Substitutions in a helical minibinder against a WOR-3 cytoplasmic protein

The starting design was a 77-residue minibinder that laid its first helix across the target, with some support from its second. The target was a cytoplasmic protein, or possibly one domain of it, from a candidate division WOR-3 bacterium. All structures and binding effects described here are a prediction model's presumably reasonable guesses, and none was measured.

Target sequence: MKKVALFTFNTDPVAFAHALLNAIEMRAKGWDAKVVIEGDSVKFVSLLRNETKPFADVWRRARDTGAIDCVCKACARKAGVEPAAIEQDLMLCSEMNGHPSMARFMEQGYEVVVV

Starting binder sequence: NLQKLTPKQKKEQIEKKILQMAFHIAFFEDRSEQTKNEYKKGEISKEEKDEILKELLIELIQKYEQFKKDIKKILNN

A model of the two together, with the target as the first chain:
Amino acid sequence: MKKVALFTFNTDPVAFAHALLNAIEMRAKGWDAKVVIEGDSVKFVSLLRNETKPFADVWRRARDTGAIDCVCKACARKAGVEPAAIEQDLMLCSEMNGHPSMARFMEQGYEVVVV
Amino acid sequence: NLQKLTPKQKKEQIEKKILQMAFHIAFFEDRSEQTKNEYKKGEISKEEKDEILKELLIELIQKYEQFKKDIKKILNN
């Protein structure tokens, strides 16, 4: 079984949507695929709650399939989106100085892909 | 240069930047509404509300200035 961790950092909505779409496809193939949301991309956690926004349907699908591993706590706090993450029952990761740890995923056998 | 953008590539890059800027505007609106509601619910003071709204506006202005710079760069390529 392939294990992939997709880390998102920037505010490119097309790149973010593609990371989500790929994670959904990988999981449909039976892979252990996860998305870790960091940097300015944490803003999408708040924004894409609005079903009228482009890619809101992709965001809902990614959440519903369990593809979202966590949202960076430090980044979410800085952007003011912690309430949005909690509201959607998303994990806030902080194990590496307030951020998710890529090393933890690598130690667990994941291929880490930065988007 | 051989690395000059074609007209199609310029259009695609401009459209990408417009979409990104639209998302920054949407984020500003979303957080502003959330902040005003927190104040109405008594979760933050008027002073806290005003400071958060000010910081959101400053960030939006910074994103807009960068957007203008990016568009000029693409058009001048």
């Amino acid at each position: 079984m392939k294990k992939v961790a997709l880390f998102t950092f920037n505010t490119d909505p097309v790149a973010f949507a593609h990371a989500l779409l790929n994670a959904i496809e990988m999981r449909a193939k039976g892979w252990d695929a996860k998305v870790v949301i960091e940097g300015d991309s944490v803003k999408f956690v708040s924004l894409l709650r609005n079903e009228t926004k482009p890619f809101a349907d992709v965001w809902r699908r990614a959440r519903d399939t369990g593809a979202i591993d966590c949202v960076c706590k430090a980044c979410a706090r800085k952007a003011g989106v912690e309430p949005a993450a909690i509201e959607q029952d998303l994990m806030l990761c902080s194990e590496m100085n307030g951020h998710p740890s890529m090393a933890r995923f690598m130690e667990q056998g994941y291929e880490v892909v930065v988007v | 240069n051989l690395q000059k953008l074609t007209p199609k590539q310029k259009k695609e890059q401009i459209e990408k930047k417009i979409l990104q800027m639209a998302f920054h505007i949407a984020f500003f609106e979303d957080r502003s509404e959330q902040t005003k509601n927190e104040y109405k619910k008594g979760e933050i003071s008027k002073e806290e509300k005003d400071e958060i709204l000010k910081e959101l506006l400053i960030e939006l202005i910074q994103k807009y200035e960068q957007f203008k710079k990016d568009i000029k760069k693409i058009l001048n390529n």

Along the binder's first helix, K16, L19, Q20 and H24 met the target's T11–P13 stretch, where a loop runs into a helix. Binder F23 lay on target P13, F44 and L47, and binder F27 on target K43 and V81. Farther along, binder D30 reached target S46 and R49, while binder R31 hydrogen-bonded to the backbone of target A79 and G80. From the second helix, E59 and K63 paired with the target's K43 and D40, respectively.

Every substitution below is in the binder. Each variant was built on and compared with the reference, the best design up to that point.

1. H24E replaced a first-helix histidine that rested against target T11. The variant ranked higher than the starting design and became the reference. The glutamate formed a salt bridge with target K43, and the gain probably came from offering that lysine a negative charge where histidine had been largely neutral.

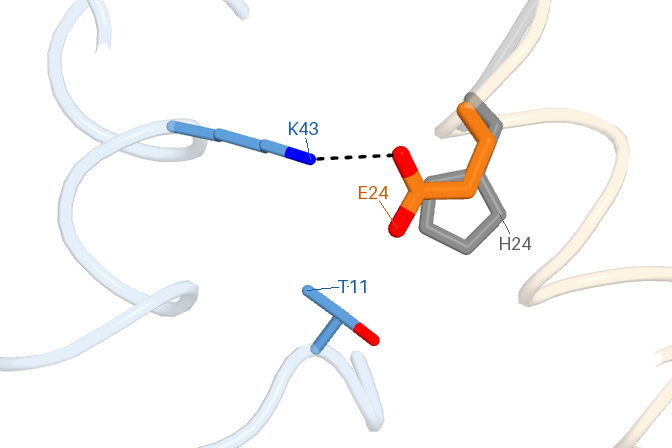
H24E is shown with target T11 and K43, with the old side chain in gray, the new one in orange and target residues in blue. Here and below, any dashes link polar atoms that lie close in one sampled model; a bond that most other predictions lack is treated as absent in the text.

2. K16L exchanged a lysine that lay against target D12 and formed a salt bridge with it. This was predicted to be deleterious. Leucine still touched D12 and also reached target V14, but the added nonpolar contact apparently could not make up for the lost charge pair.

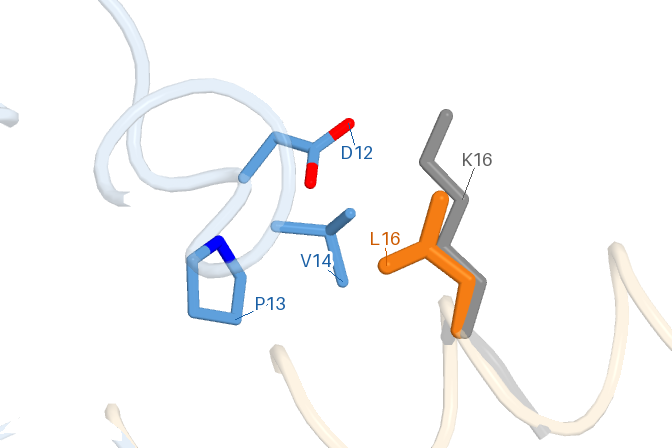
K16L is shown beside target D12, P13 and V14.

3. F23D put an acid in place of the ring that covered target P13, F44, L47, L48 and P54. The variant ranked lower. Aspartate found a salt bridge with target K53 but kept only L47 of the original patch, and binder L19 and Q20 lost their contacts with the target's D12–P13 segment. Binder F27 newly touched target S46. A small, charged side chain was presumably a poor cover for so hydrophobic a surface.

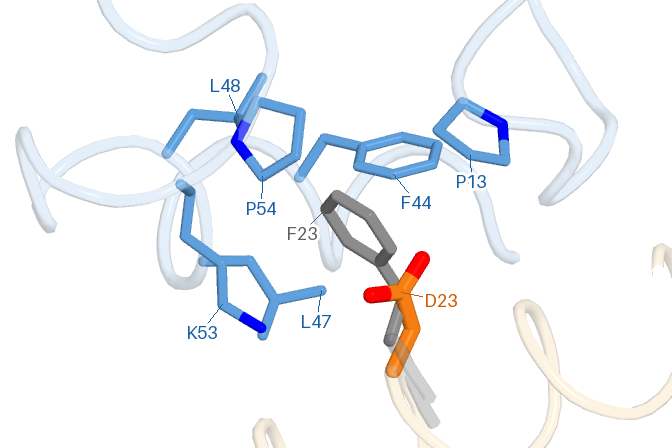
F23D is shown among target P13, F44, L47, L48, K53 and P54.

4. Q20M/F27H changed a glutamine lying on target D12 and P13, together with a phenylalanine lying on target K43, L47, A79 and V81. Together they were predicted to be deleterious. Methionine sat against T11 and D12, while histidine kept the phenylalanine's partners except for V81. The smaller, more polar ring may have suited its site less well, but either substitution could have been responsible.

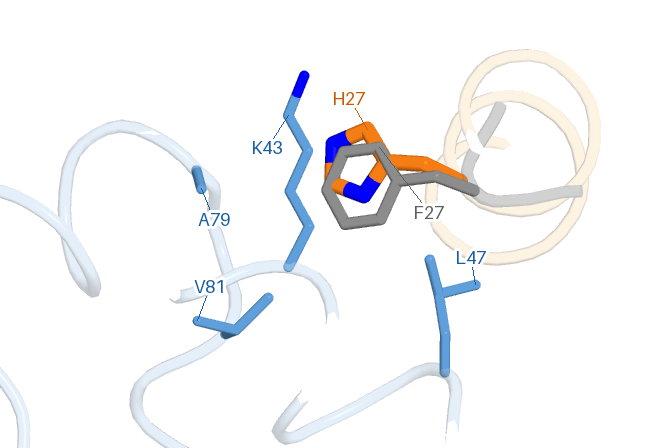
F27H is shown with target K43, L47, A79 and V81.

5. E59L, on the second helix, replaced a glutamate paired with target K43. It ranked below the reference. Leucine made no lasting contact with the target, and the first helix's contacts shifted: A26 met target L47, while F27 lost L47 and Q20 lost target P13. The result suggested that K43 benefited from this acidic partner even with binder E24 present.

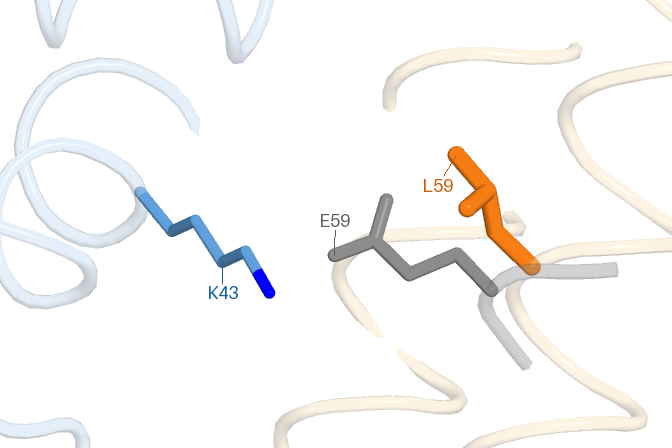
E59L is shown near target K43.

6. Q20R placed an arginine where glutamine had touched target D12 and P13. The prediction was deleterious. Arginine lay against D12 without forming a salt bridge and gave up P13. Binder K16 also lost its packing against D12, and target L47 now touched binder A26 instead of F27. The longer side chain may have disturbed the seating of the helix without gaining a charge pair in return.

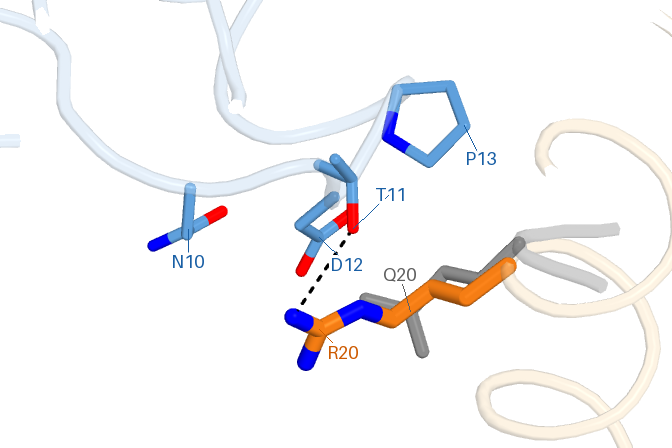
Q20R is shown alongside target N10, T11, D12 and P13.

7. E24D shortened the acid that paired with target K43 by one methylene. This variant ranked lower. Aspartate had no persistent partner on the target, which suggested that the charge was useful only on a side chain long enough to reach the lysine.

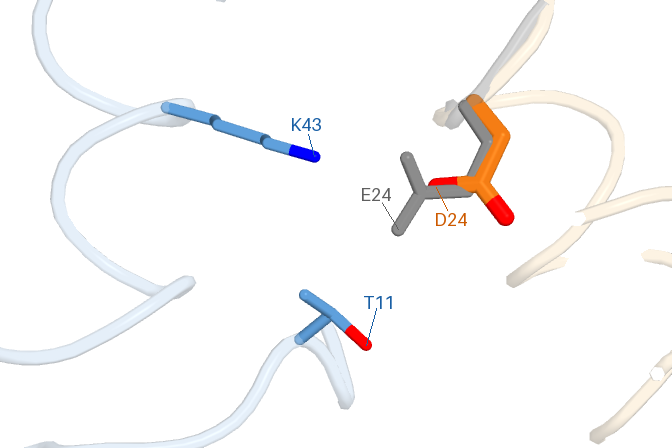
E24D is shown with target T11 and K43.

8. E24Y swapped the same glutamate, the partner of target K43, for an aromatic residue. The substitution was predicted to be deleterious. Tyrosine lay against target T11 and hydrogen-bonded to it, but the salt bridge was gone and binder F27 lost contact with target L47. Engaging T11 seemed an inadequate replacement for pairing with K43.

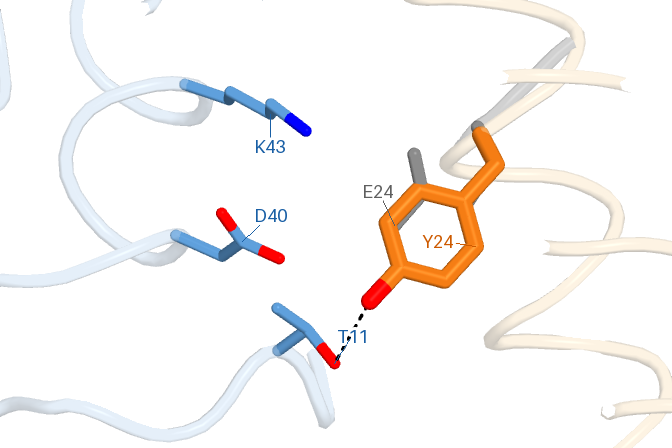
E24Y is shown near target T11, D40 and K43.

9. K8E/E24H reversed the charge of a first-helix lysine with no stable target contact and restored histidine in place of the glutamate paired with target K43. The combination ranked lower. E8 stayed clear of the target, H24 returned to target T11, and binder Q20 lost target P13. Given the first variant, the missing salt bridge was the likely cause, although an effect of K8E could not be excluded.

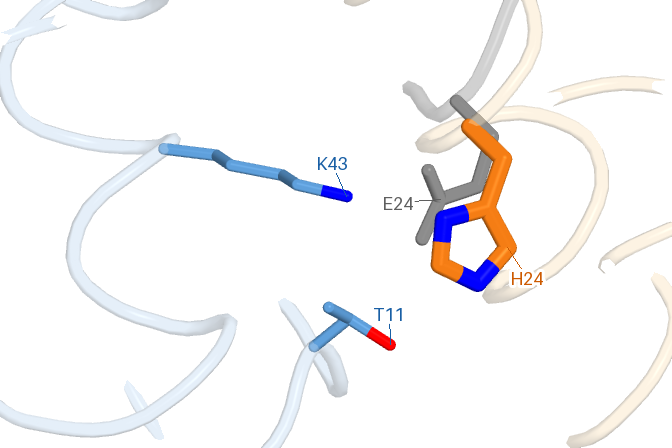
E24H is shown with target T11 and K43.

10. D30E lengthened a first-helix aspartate that, in the current reference, only grazed target L47. The change was predicted to be beneficial and was carried forward with H24E. Glutamate lay against target S46, hydrogen-bonded to it and formed a salt bridge with target R49. Aspartate had reached both residues in the starting model, so the extra methylene probably made those interactions easier to maintain. Elsewhere, binder Q20 gained a hydrogen bond to target T11, and binder K16 loosened its contact with target D12.

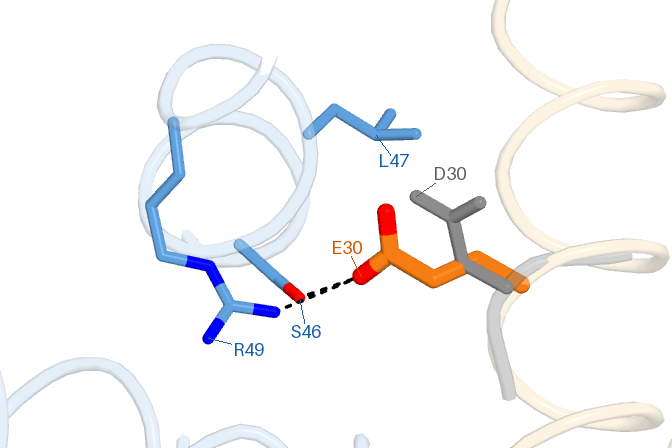
D30E is shown beside target S46, L47 and R49.

11. F27W enlarged the ring seated on target K43, L47, A79 and V81. The variant ranked below the new reference. Tryptophan kept all of those partners, and binder Q34 gained a hydrogen bond to the backbone of target G80, but binder Q20 and E24 no longer packed against target T11. The extra bulk may have nudged the helix away from that loop, though the local contacts alone did not explain the result.

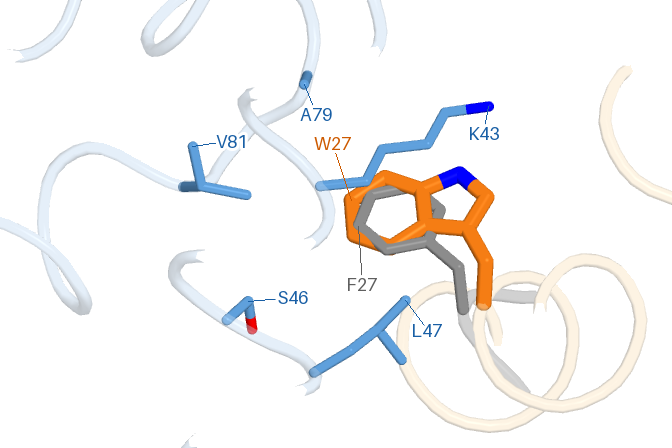
F27W is shown among target K43, S46, L47, A79 and V81.

12. E30L/Q34A replaced the glutamate engaging target S46 and R49, along with a glutamine farther down the helix that just brushed target G80. The pair was predicted to be strongly deleterious. The model could not place the binder with confidence, so no new contacts could be assigned. Leucine can supply neither the hydrogen bond nor the salt bridge, making E30L the more plausible cause, but the two substitutions were not separated.

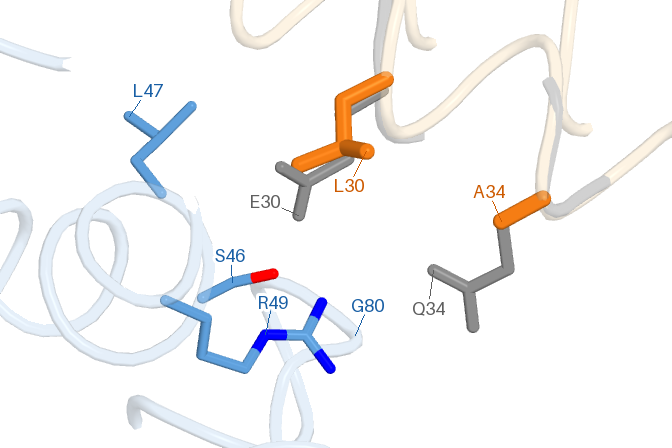
E30L/Q34A is shown laid onto the earlier design's pose, with target S46, L47, R49 and G80.

13. K16R/F23W altered a lysine that by now scarcely touched target D12 and the phenylalanine covering target P13, F44, L47, L48 and P54. This variant ranked higher and became the reference, retaining E24 and E30. Arginine formed a salt bridge with D12 and lay against both it and target V14. Tryptophan covered the same patch as before and extended to target K53, while binder Q20 lost its P13 contact and its hydrogen bond to target T11. Either the renewed charge pair or the broader ring could have accounted for the gain.

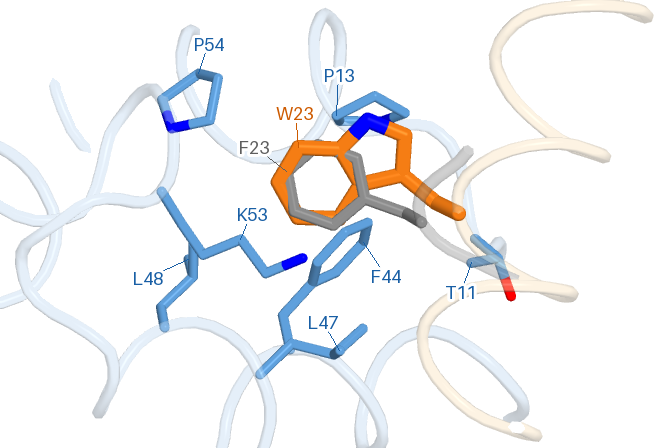
F23W is shown with target T11, P13, F44, L47, L48, K53 and P54.

14. W23F, with R16 left in place, reverted the tryptophan that spanned target P13, F44, L47, L48, K53 and P54. The reversion was predicted to be neutral, and the reference kept W23. Phenylalanine lost L47 and K53, but binder Q20 recovered its P13 contact and its hydrogen bond to target T11. Since the two rings served about equally well, the preceding gain probably came mostly from K16R.

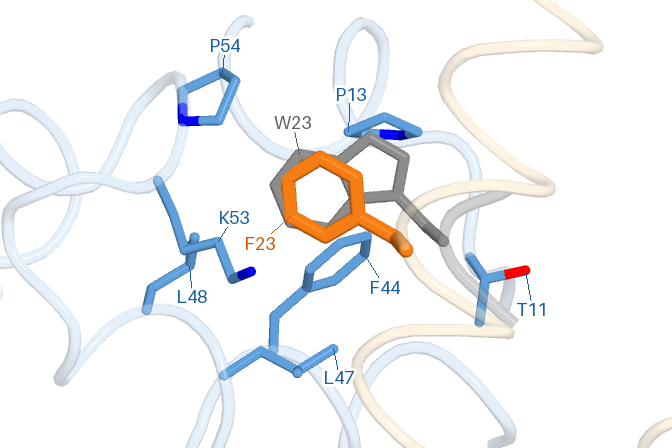
W23F is shown with target T11, P13, F44, L47, L48, K53 and P54.

15. F27E introduced an acid in place of the ring on target K43, L47, A79 and V81. It ranked far lower, and no reliable binding pose emerged. Although K43 was close by, the rest of this site is nonpolar, and a carboxylate there would presumably pay a desolvation penalty while sacrificing the ring's packing.

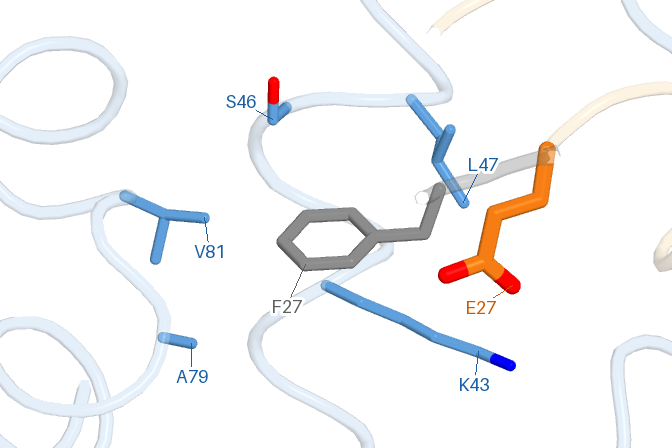
F27E is shown with target K43, S46, L47, A79 and V81.

16. L19M substituted a more flexible hydrophobic side chain for the leucine resting on target P13. The variant ranked about level with the reference and was not adopted. Methionine kept P13 and added target V14, suggesting that either residue covered this spot adequately and that the extra contact was worth little.

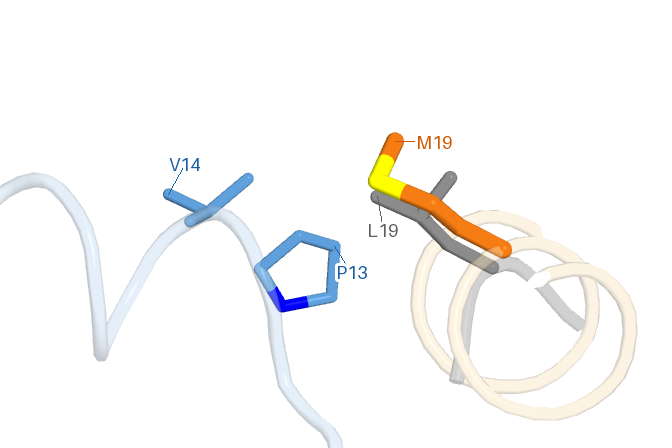
L19M is shown beside target P13 and V14.

17. F27G removed the whole side chain that lay on target K43, L47, A79 and V81. The predicted effect was strongly deleterious, and the binder's position on the target became uncertain. Glycine would leave the site uncovered and may also destabilize the helix. With the histidine, tryptophan and glutamate variants, this pointed to a need for a nonpolar group of about phenylalanine's size.

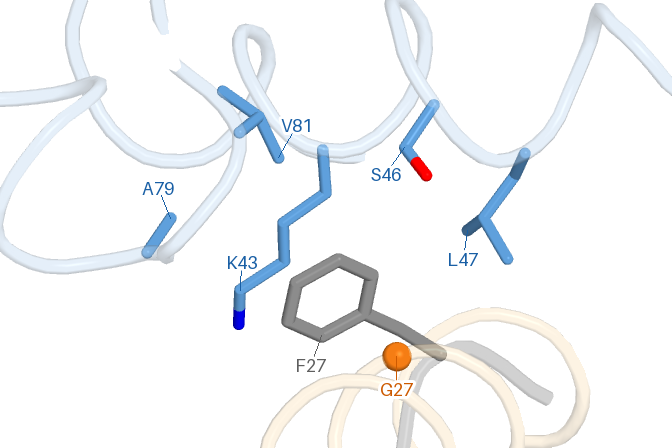
F27G is shown with target K43, S46, L47, A79 and V81.

18. E24A/A26I truncated a glutamate that now hydrogen-bonded to target T11 and paired with target K43, close to the like-charged target D40. It also enlarged an alanine that lightly touched target L47 and K53. The variant ranked far below the reference. A24 had no consistent target contact, and I26 packed against L47 and K53. Binder E30 gave up its hydrogen bond to target S46 and its salt bridge with target R49, pairing with K53 instead. Disrupting the interactions of both glutamates could explain the size of the drop, but each substitution's share was unresolved.

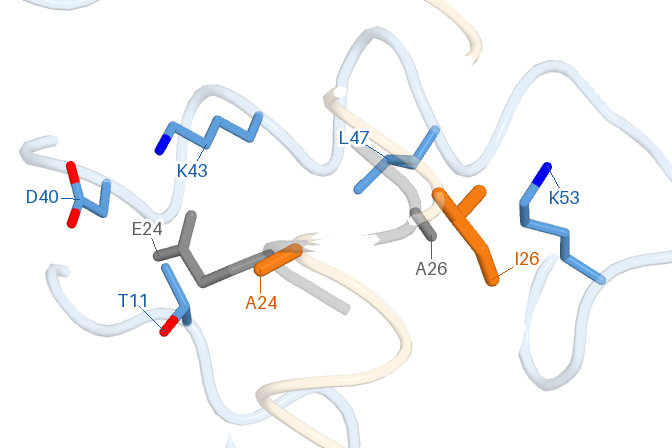
E24A/A26I is shown with target T11, D40, K43, L47 and K53.

19. A26W, on its own, placed a large ring where alanine had skimmed target L47 and K53. It was predicted to be neutral, so A26 was retained. Tryptophan lay against target K53 and P54 without changing contacts elsewhere. The position evidently had room for bulk, which argued against size alone as the problem with isoleucine, but the added packing brought no predicted advantage.

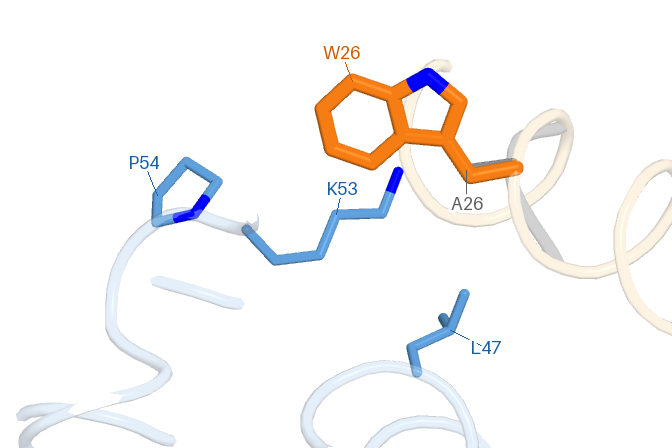
A26W is shown near target L47, K53 and P54.

The best design overall was variant 13, which carried K16R/F23W/H24E/D30E. It ranked far higher than the starting design, and its interface was predicted with confidence.

Final binder sequence: NLQKLTPKQKKEQIERKILQMAWEIAFFEERSEQTKNEYKKGEISKEEKDEILKELLIELIQKYEQFKKDIKKILNN

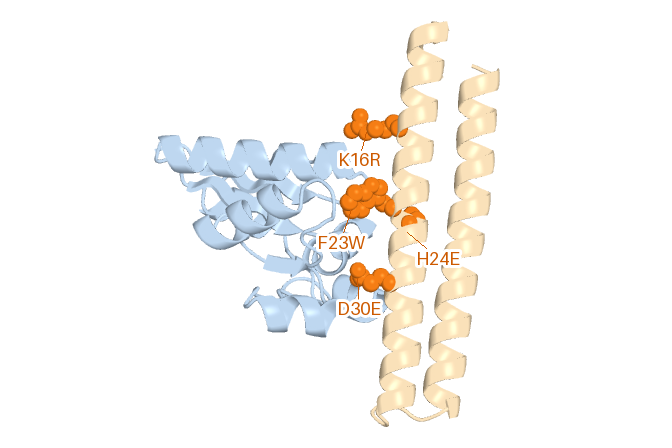
The whole final complex is shown with the target in pale blue, the binder in pale orange and the side chains that differ from the start as orange spheres.

For this target, the predictions favored a helix with an aromatic center flanked by charges that reach their partners. Binder position 23 did well with phenylalanine or tryptophan over the target's P13, F44, L47, L48 and P54. Position 27 was more selective, preferring phenylalanine against target K43, L47, A79 and V81. Around these rings, the favored binder residues were arginine at 16 for target D12, glutamate at both 24 and 59 for target K43, and glutamate at 30 for target S46 and R49. Glutamine was best retained at 20, whereas 19 accepted leucine or methionine and 26 accepted alanine or tryptophan. Binder R31 and K63 kept their contacts with the target's A79 backbone and D40, respectively, but were never varied.

The predictions argued against acids at either aromatic position, glycine or tryptophan at 27, arginine at 20, and the shorter aspartate at 24 or 30. They also disfavored trading the salt bridges at 16, 24 or 59 for uncharged side chains, even when the replacement found new contacts of its own.